# Shaping a nanobody against a recombinase catalytic domain

An arginine stood out at this site, a positive charge on a helix among leucines, an isoleucine and a proline. It belonged to our target, a resolvase/invertase-type recombinase catalytic domain-containing protein from Pseudonocardiaceae. Every structure and outcome here was computed rather than measured, and real binding may differ.

The target: MSNLKPLAYGYLRLSPEIDDGTVRVIELKVKQHAEALGYEFATYFYEDGSGCFSAWNELLTEVQRADAHHVIVPSLDHLTSHPILRLSLLQRAQEAKVEVHELSDE

The starting nanobody: QVQLQESGGGLVQAGGSLRLSCAASGTNVRLYQGGWYRQAPGKEREFVATIERNGESYYADSVKGRFTISRDNAKNTVYLQMNSLKPEDTAVYYCAVIAKYSGVRIYWGQGTQVTVSS

Co-folded model of the target and the binder:
Amino acid sequence: MSNLKPLAYGYLRLSPEIDDGTVRVIELKVKQHAEALGYEFATYFYEDGSGCFSAWNELLTEVQRADAHHVIVPSLDHLTSHPILRLSLLQRAQEAKVEVHELSDE
Amino acid sequence: QVQLQESGGGLVQAGGSLRLSCAASGTNVRLYQGGWYRQAPGKEREFVATIERNGESYYADSVKGRFTISRDNAKNTVYLQMNSLKPEDTAVYYCAVIAKYSGVRIYWGQGTQVTVSS
């Protein structure tokens, strides 16, 4: 046992129009935020549009496999714009003992 | 830690009204989204209403036009005004909030009984 720093993962939902430069800025902010919270950053999971949450589900599975408890999203609106679905997605993360963090206080 | 205080339940005759309140308290807590769920005996818990931080509200079809959700951001409180109550509205009503304290979490109230008699 050489590293006990908690792991954190990033979750990004990308629109088809987003440019690579904007994605890289968001990725850096997510990683820096995880590090500022005292976590070791593991990797990103990407959701590519259209109302599916397969990457969210895969992320929660990976977080449980790795015995991790932290996910960074740019914002709750980034996770979903659907308020009923937002509650459901966050409840699933909480049941998996995953804390969700936003980049900003807003 | 975030704590929820629910109030406003009780017994009412069909056609009557009740107003539920759910106040979130805690150091440096911010209420992101609030909502109400309900569970009748022998049934699964079901969505009733939710209100976003910007005031947009959403309702289950079974309560549209009869229930109104609202919020007071200064008090971190969510309200459910229930009008034209029916016996099928009888349930335990649970406040559910998305709040930020250190991370983002859902907090559930302990529930308040609403009983609508015919």

Numbering ran sequentially along each chain, without an antibody scheme. That arginine, target Arg86, met binder Gln33 and Glu52. The binder's CDR3 loop covered target Leu87 and Leu90, paired with a strand at Val100 and reached the acidic tail. A script made each mutant from the running best, and changes were carried forward only when the prediction improved.

## 1. p.Arg53Lys and p.Tyr58Gln

With p.Arg53Lys and p.Tyr58Gln in CDR2, this was likely a better binder than the starting design. Binder Arg53 had grazed target Glu106, whereas lysine found no lasting partner. Gln58 lay against target Pro83, as tyrosine had. These contacts did not explain the gain, but both changes entered the running best.

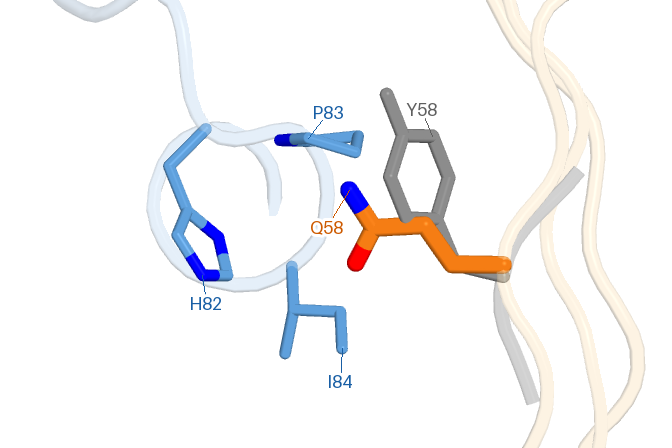
Binder p.Tyr58Gln, old side chain gray and new orange, with target His82, Pro83 and Ile84 in blue. Only one of the repeated predictions is pictured each time, with dashes for its possible hydrogen bonds; the discussion ignores those that don't recur across predictions.

## 2. p.Lys100Pro and p.Ser102Gly

The CDR3 mutant p.Lys100Pro, p.Ser102Gly was predicted to be affinity-neutral. Proline gave up the lysine's salt bridge to target Glu102 and its contacts with Ser104 and Asp105, while glycine only brushed His101. Binder Gly103 lost a hydrogen bond to target Glu99, but binder Val104 gained packing against target Leu90, perhaps compensating.

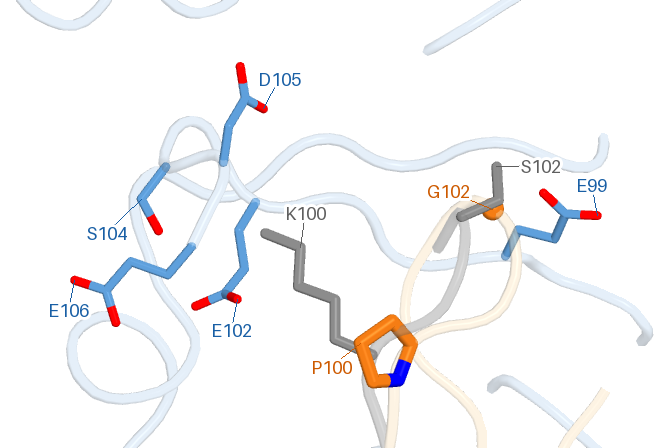
Binder p.Lys100Pro and p.Ser102Gly with target Glu99, Glu102, Ser104 and Asp105.

## 3. p.Gly103Ser and p.Ile106Val

With p.Gly103Ser and p.Ile106Val in CDR3, the target was predicted to be engaged better than by the running best. Valine, though smaller, kept the contacts with target Leu87, Leu90, Gln91 and Gln94. Serine traded a backbone hydrogen bond to target Glu99 for glancing contacts, and binder Arg105 settled against target Gln94. The loop may have seated more comfortably, though neither change could be credited alone. Both were kept.

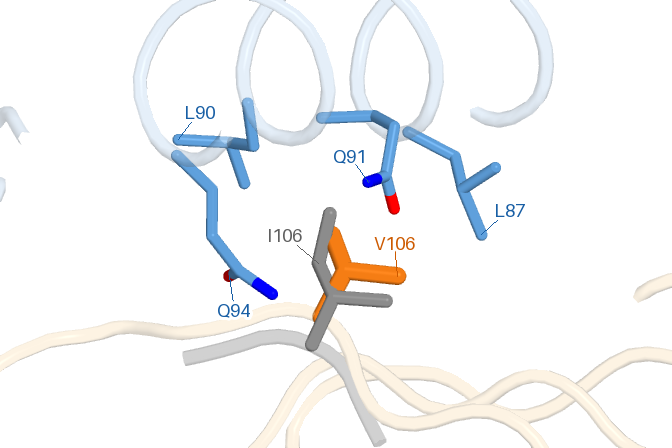
Binder p.Ile106Val with target Leu87, Leu90, Gln91 and Gln94.

## 4. p.Arg30Leu, p.Lys100Arg and p.Val106Leu

With p.Arg30Leu, p.Lys100Arg and p.Val106Leu, predicted binding stayed put. In CDR1, Leu30 could not supply the arginine's hydrogen bond to the backbone of target Asp105. Binder Arg100 bonded to target Glu102 and Ser104, where lysine had only skimmed the tail, while binder Leu106 lost target Leu90. Gains and losses may have cancelled.

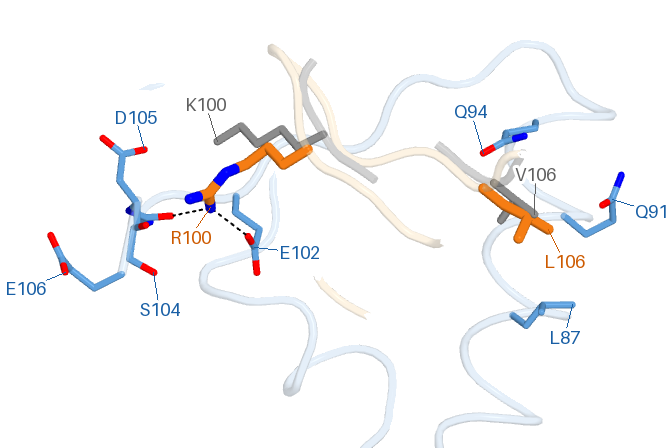
Binder p.Val106Leu and p.Lys100Arg with target Leu87, Gln91, Glu102 and Ser104.

## 5. p.Tyr32Lys, p.Glu52Leu and p.Val106Leu

Carrying p.Tyr32Lys, p.Glu52Leu and p.Val106Leu, the binder was likely on par with the running best. In CDR1, Lys32 stayed against target Leu76 and replaced a hydrogen bond to Glu102 with salt bridges to Glu102 and Glu106. That possibly offset the cost of the leucines: binder Leu52 kept target Pro83 but lost the salt bridge to Arg86, and binder Leu106 again missed target Leu90.

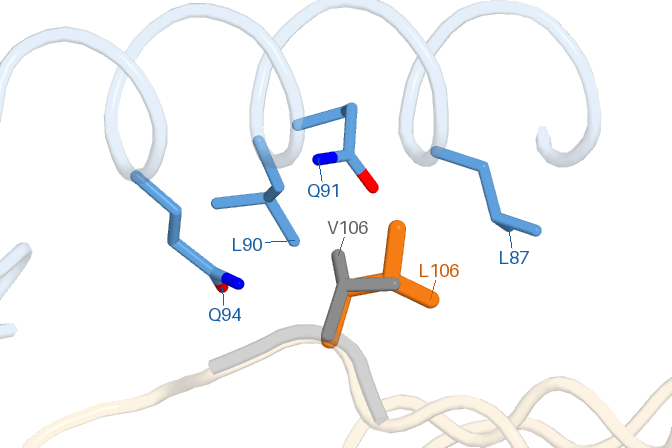
Binder p.Val106Leu with target Leu87, Leu90, Gln91 and Gln94.

## 6. p.Val29Ile, p.Gln58Tyr and p.Tyr101Thr

The mutant p.Val29Ile, p.Gln58Tyr, p.Tyr101Thr was computed to be affinity-enhancing. Binder positions 29 in CDR1 and 101 in CDR3 had no stable contact before or after, and binder Val106 slipped off target Gln91. The restored tyrosine took over from glutamine against target Pro83. Aromatic rings often stack well on proline, but the reverse change had also accompanied a gain, so the cause remained unclear. All three changes were carried forward.

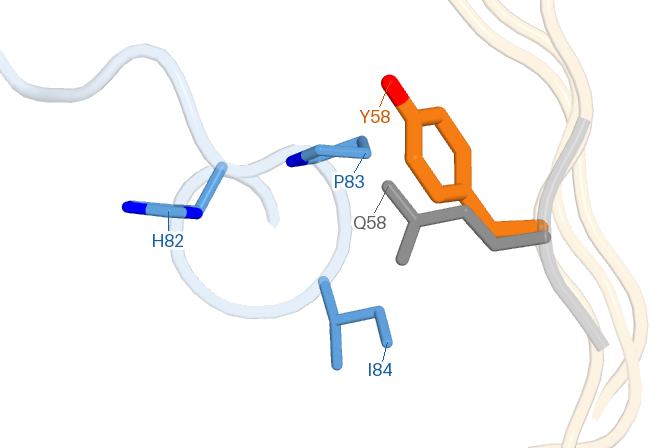
Binder p.Gln58Tyr with target His82, Pro83 and Ile84.

## 7. p.Tyr32His and p.Ser102Gly

With p.Tyr32His and p.Ser102Gly in place, the modelled target was engaged about as well as by the running best. Histidine rested on target Leu76 and Arg86 just as tyrosine had, suggesting that a smaller ring sufficed. Glycine surrendered only a faint touch on target His101.

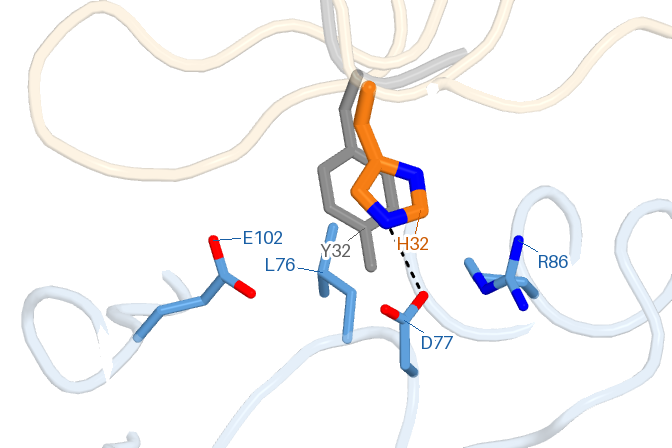
Binder p.Tyr32His with target Leu76, Asp77, Arg86 and Glu102.

## 8. p.Tyr32His and p.Asn54Ser

Expected binding held steady with p.Tyr32His and p.Asn54Ser. Histidine again preserved the packing against target Leu76 and Arg86. Position 54 in CDR2 had no persistent partner in either form, which probably explained its tolerance.

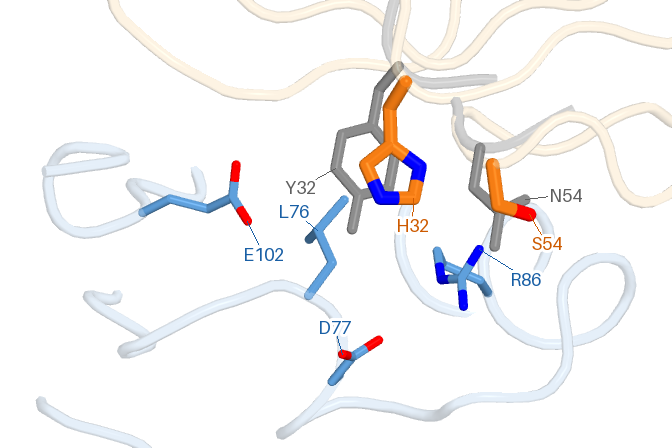
Binder p.Tyr32His and p.Asn54Ser with target Leu76, Asp77, Arg86 and Glu102.

## 9. p.Tyr32Asp, p.Glu52Pro and p.Ser103Tyr

With p.Tyr32Asp, p.Glu52Pro and p.Ser103Tyr, the binder likely matched the running best. Proline let go of target Pro83 and Arg86, and binder Gln33 lost its hydrogen bond to that arginine. But binder Asp32 now formed a salt bridge to it, so relocating the negative charge may have compensated. The new tyrosine leaned on target Glu99 and His101, which serine had scarcely reached.

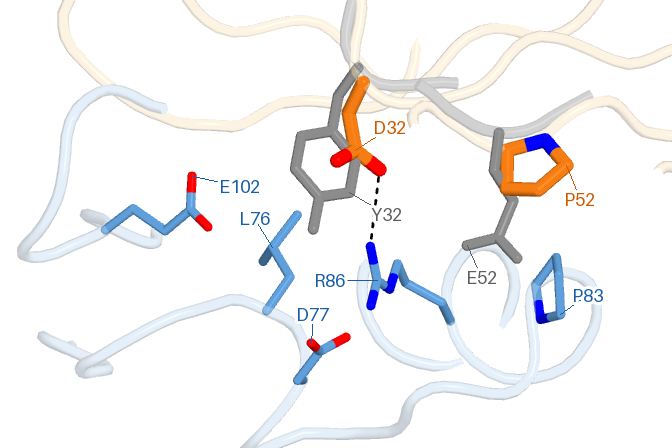
Binder p.Tyr32Asp and p.Glu52Pro with target Leu76, Pro83 and Arg86.

## 10. p.Tyr32His and p.Glu56Asp

The mutant p.Tyr32His, p.Glu56Asp came out affinity-neutral in the prediction. Histidine stayed on target Leu76 and this time hydrogen-bonded to Arg86. Neither acid at CDR2 position 56 engaged the target steadily. Binder Lys100 lost its salt bridge to target Asp105 at no apparent cost.

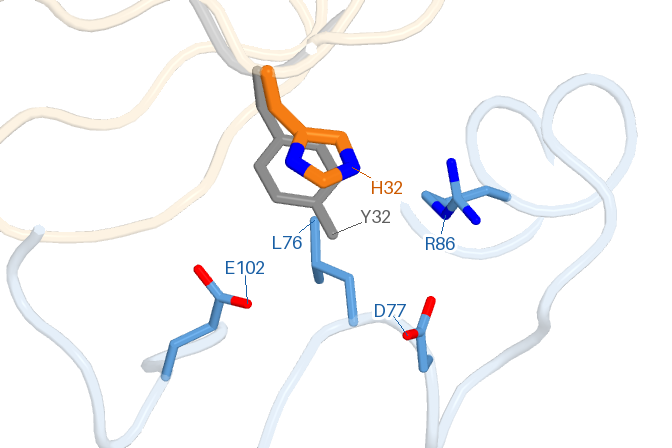
Binder p.Tyr32His with target Leu76, Asp77, Arg86 and Glu102.

## 11. p.Gln33Ser and p.Val106Gln

With p.Gln33Ser and p.Val106Gln, predicted engagement was far worse than for the running best. The mutant could not be placed reliably, so only the old contacts offered clues. In CDR1, Gln33 had hydrogen-bonded to target Arg86 and the backbone of Pro83, while binder Val106 had covered target Leu87 and Leu90. Serine may have been too short, glutamine too polar for the leucines, or both.

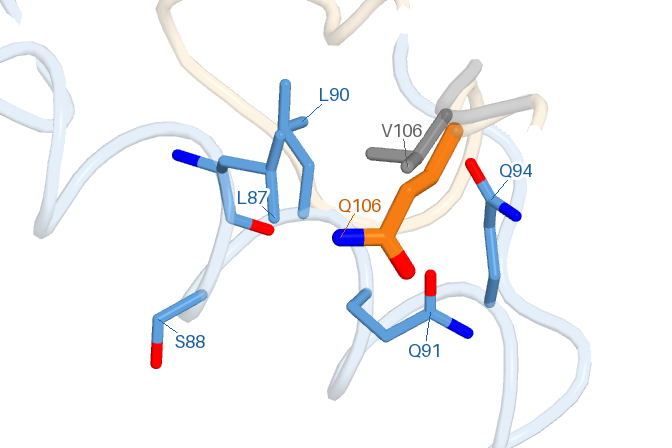
Binder p.Val106Gln, laid onto the earlier design's pose, with target Leu87, Leu90, Gln91 and Gln94.

## 12. p.Asn28Leu and p.Tyr32His

With p.Asn28Leu and p.Tyr32His in CDR1, computed binding stayed level. Binder position 28 remained without a regular partner, and histidine kept the tyrosine's contacts with target Leu76 and Arg86. Binder Glu52 came near the similarly charged target Asp77 without an evident penalty.

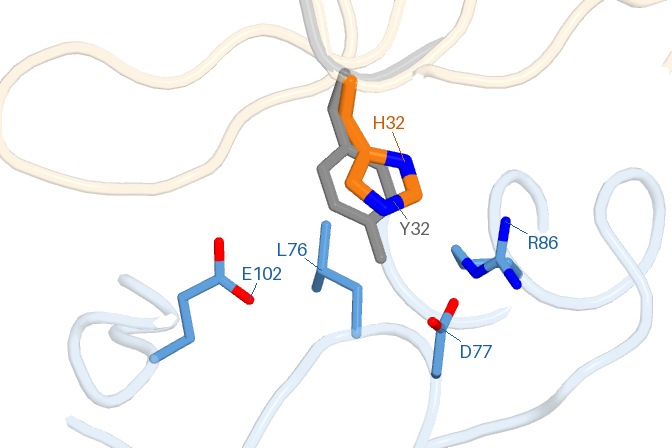
Binder p.Tyr32His with target Leu76, Asp77, Arg86 and Glu102.

## 13. p.Tyr32Leu, p.Glu52Phe and p.Ser103Arg

Together, p.Tyr32Leu, p.Glu52Phe and p.Ser103Arg likely made a poorer binder than the running best. Target Arg86 lost the tyrosine's packing, the glutamate's salt bridge and the hydrogen bond from binder Gln33. Phenylalanine still lay against target Pro83, but Gln33 no longer did. A new salt bridge from binder Arg103 to target Glu99 apparently could not make up for these losses.

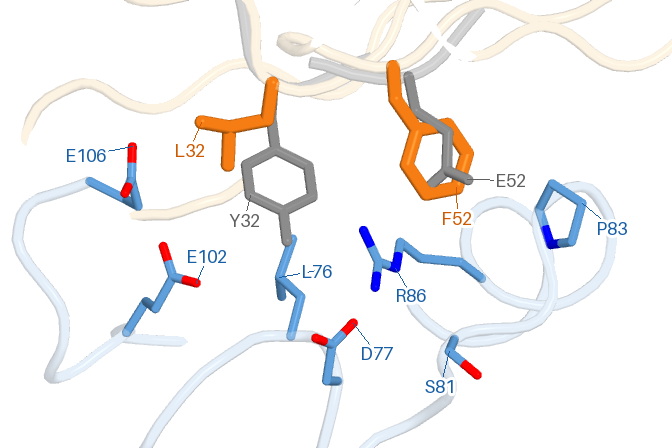
Binder p.Tyr32Leu and p.Glu52Phe with target Leu76, Pro83, Arg86 and Glu102.

## 14. p.Tyr32Ile, p.Ile98Ser and p.Ser103Thr

The mutant p.Tyr32Ile, p.Ile98Ser, p.Ser103Thr was predicted to be strongly affinity-reducing. In CDR3, Ile98 had nestled against target Arg86, Leu87 and Leu90, whereas small, polar serine hardly reached the leucines. Binder Ile32 kept target Leu76 but lost Arg86, and threonine lay closer along the target strand. Lost hydrophobic packing at binder position 98 was a plausible cause, though it was not isolated.

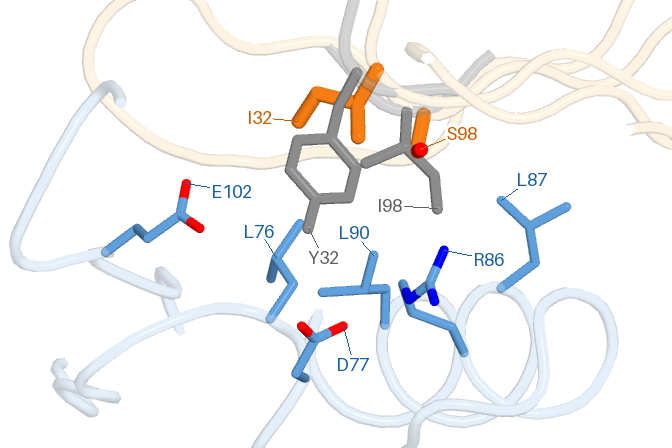
Binder p.Ile98Ser and p.Tyr32Ile with target Leu76, Arg86, Leu87 and Leu90.

## 15. p.Thr50Arg, p.Tyr58Ala and p.Ser103Asn

With p.Thr50Arg, p.Tyr58Ala and p.Ser103Asn, the target was expected to be held far less well than by the running best. In CDR2, alanine lost the tyrosine's contact with target Pro83, while arginine extended threonine's contact from Pro83 to Ile84. Asparagine rested on target Glu99, and binder Gln33 lost its bond to target Arg86. Removing a ring and adding a bulky charge may have suited the nonpolar Pro83 patch poorly.

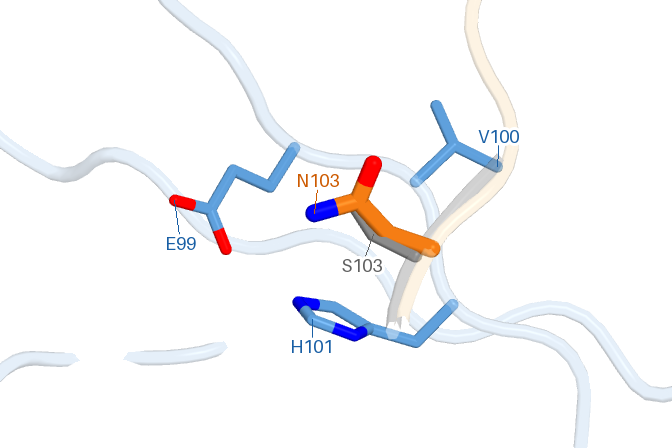
Binder p.Ser103Asn with target Glu99, Val100 and His101.

## 16. p.Ile98Leu and p.Ser103Arg

With p.Ile98Leu and p.Ser103Arg, predicted binding went down sharply. Leucine retained target Arg86 and Leu90 but lost Leu87. Arginine, reaching farther than serine, met target His101 and formed a salt bridge with Glu99. Isoleucine's branching may have mattered as much as its hydrophobicity, but binder Arg103 had appeared in an earlier setback and could have shared the blame.

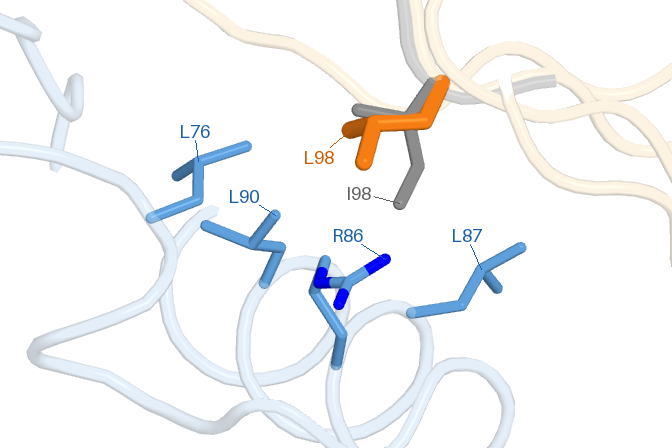
Binder p.Ile98Leu with target Leu76, Arg86, Leu87 and Leu90.

## 17. p.Arg30His, p.Tyr32Phe and p.Val104Asn

With p.Arg30His, p.Tyr32Phe and p.Val104Asn, the binder was likely weaker than the running best. Histidine lost the hydrogen bond to target Asp105, while phenylalanine preserved tyrosine's packing. In CDR3, Asn104 kept the backbone pairing with target Val100 and even added a hydrogen bond. Yet it put a polar amide against target Leu76, where shedding water may have cost more than that bond returned.

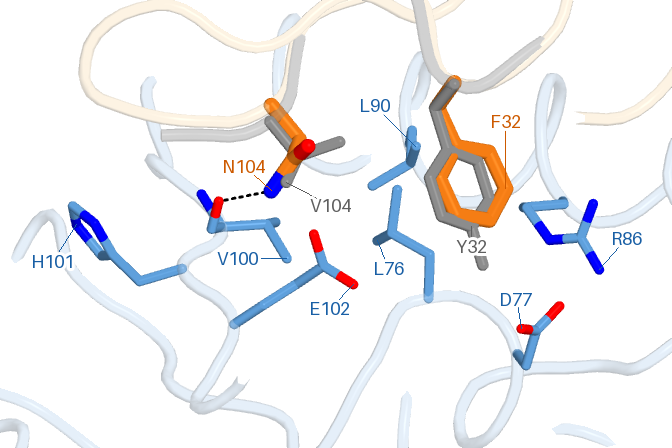
Binder p.Val104Asn and p.Tyr32Phe with target Leu76, Arg86, Leu90 and Val100.

## 18. p.Ser103Val and p.Val106Ile

The mutant p.Ser103Val, p.Val106Ile was computed to be affinity-reducing. Valine pressed on target Glu99 and His101, which serine had only grazed. Isoleucine kept target Leu87, Leu90 and Gln94 and regained Gln91. The added contacts offered no explanation for the decline.

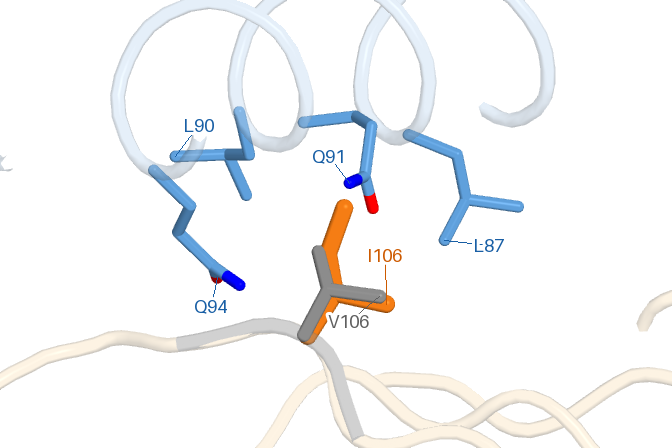
Binder p.Val106Ile with target Leu87, Leu90, Gln91 and Gln94.

## 19. p.Ile98Leu, p.Val104Trp and p.Val106Asn

With p.Ile98Leu, p.Val104Trp and p.Val106Asn, modelled engagement fell far below that of the running best. No trustworthy arrangement of the complex emerged. The original CDR3 side chains had together covered target Leu76, Leu87 and Leu90, and altering branching, bulk and polarity at once probably spoiled that fit.

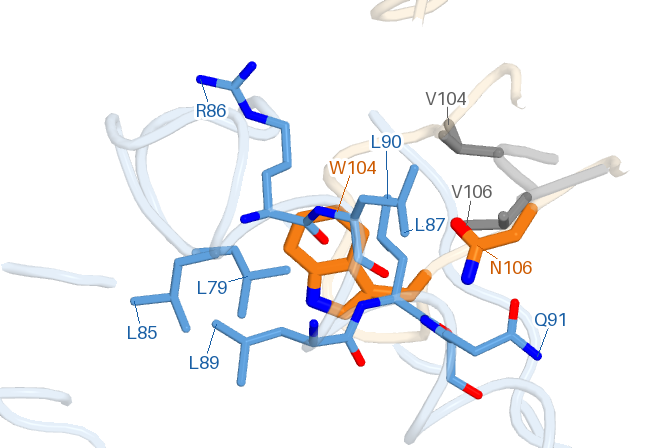
Binder p.Val104Trp and p.Val106Asn, laid onto the earlier design's pose, with target Arg86, Leu87 and Leu90.

## What the predictions favored

The overall best was mutant 6, predicted to bind far better than the start, with a confidently modelled interface. It carried p.Val29Ile, p.Arg53Lys, p.Tyr101Thr, p.Gly103Ser and p.Ile106Val.

Its sequence: QVQLQESGGGLVQAGGSLRLSCAASGTNIRLYQGGWYRQAPGKEREFVATIEKNGESYYADSVKGRFTISRDNAKNTVYLQMNSLKPEDTAVYYCAVIAKTSSVRVYWGQGTQVTVSS

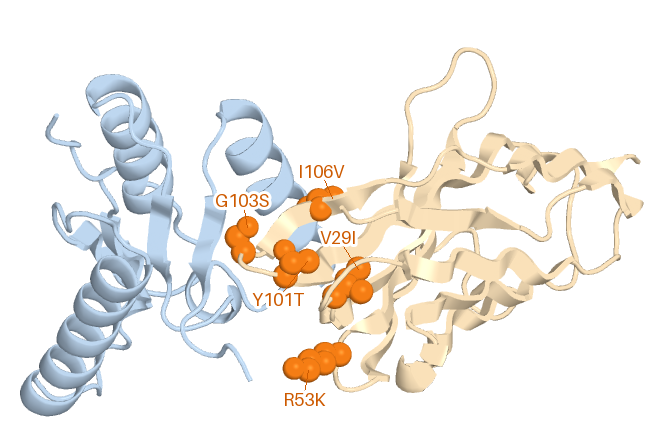
The final complex, target pale blue and binder pale orange, with side chains that differed from the start as orange spheres.

Because changes always came in groups, the lessons remained inferences. The predictions favored compact, branched hydrophobic residues over the target's leucines: binder Ile98, Val104 and Val106, with leucine tolerated at 106. Framework Tyr37, Phe47 and Trp108 also met the target helix but were never varied.

Around target Pro83 and Arg86, they favored binder Gln33, Thr50 and Tyr58, although glutamine also served at 58. Binder Glu52 supplied the countercharge, and its loss was tolerated when position 32 formed new salt bridges. That position also accepted histidine, and binder Lys100 appeared replaceable.

The predictions argued against polar residues at binder positions 98, 104 and 106, against even leucine at 98, and against a bulky charge at 50 combined with a stripped-down 58. Extra contacts from side chains larger than serine at binder position 103 never accompanied a gain. Above all, the favored designs kept the target's leucines snugly covered and its arginine partnered.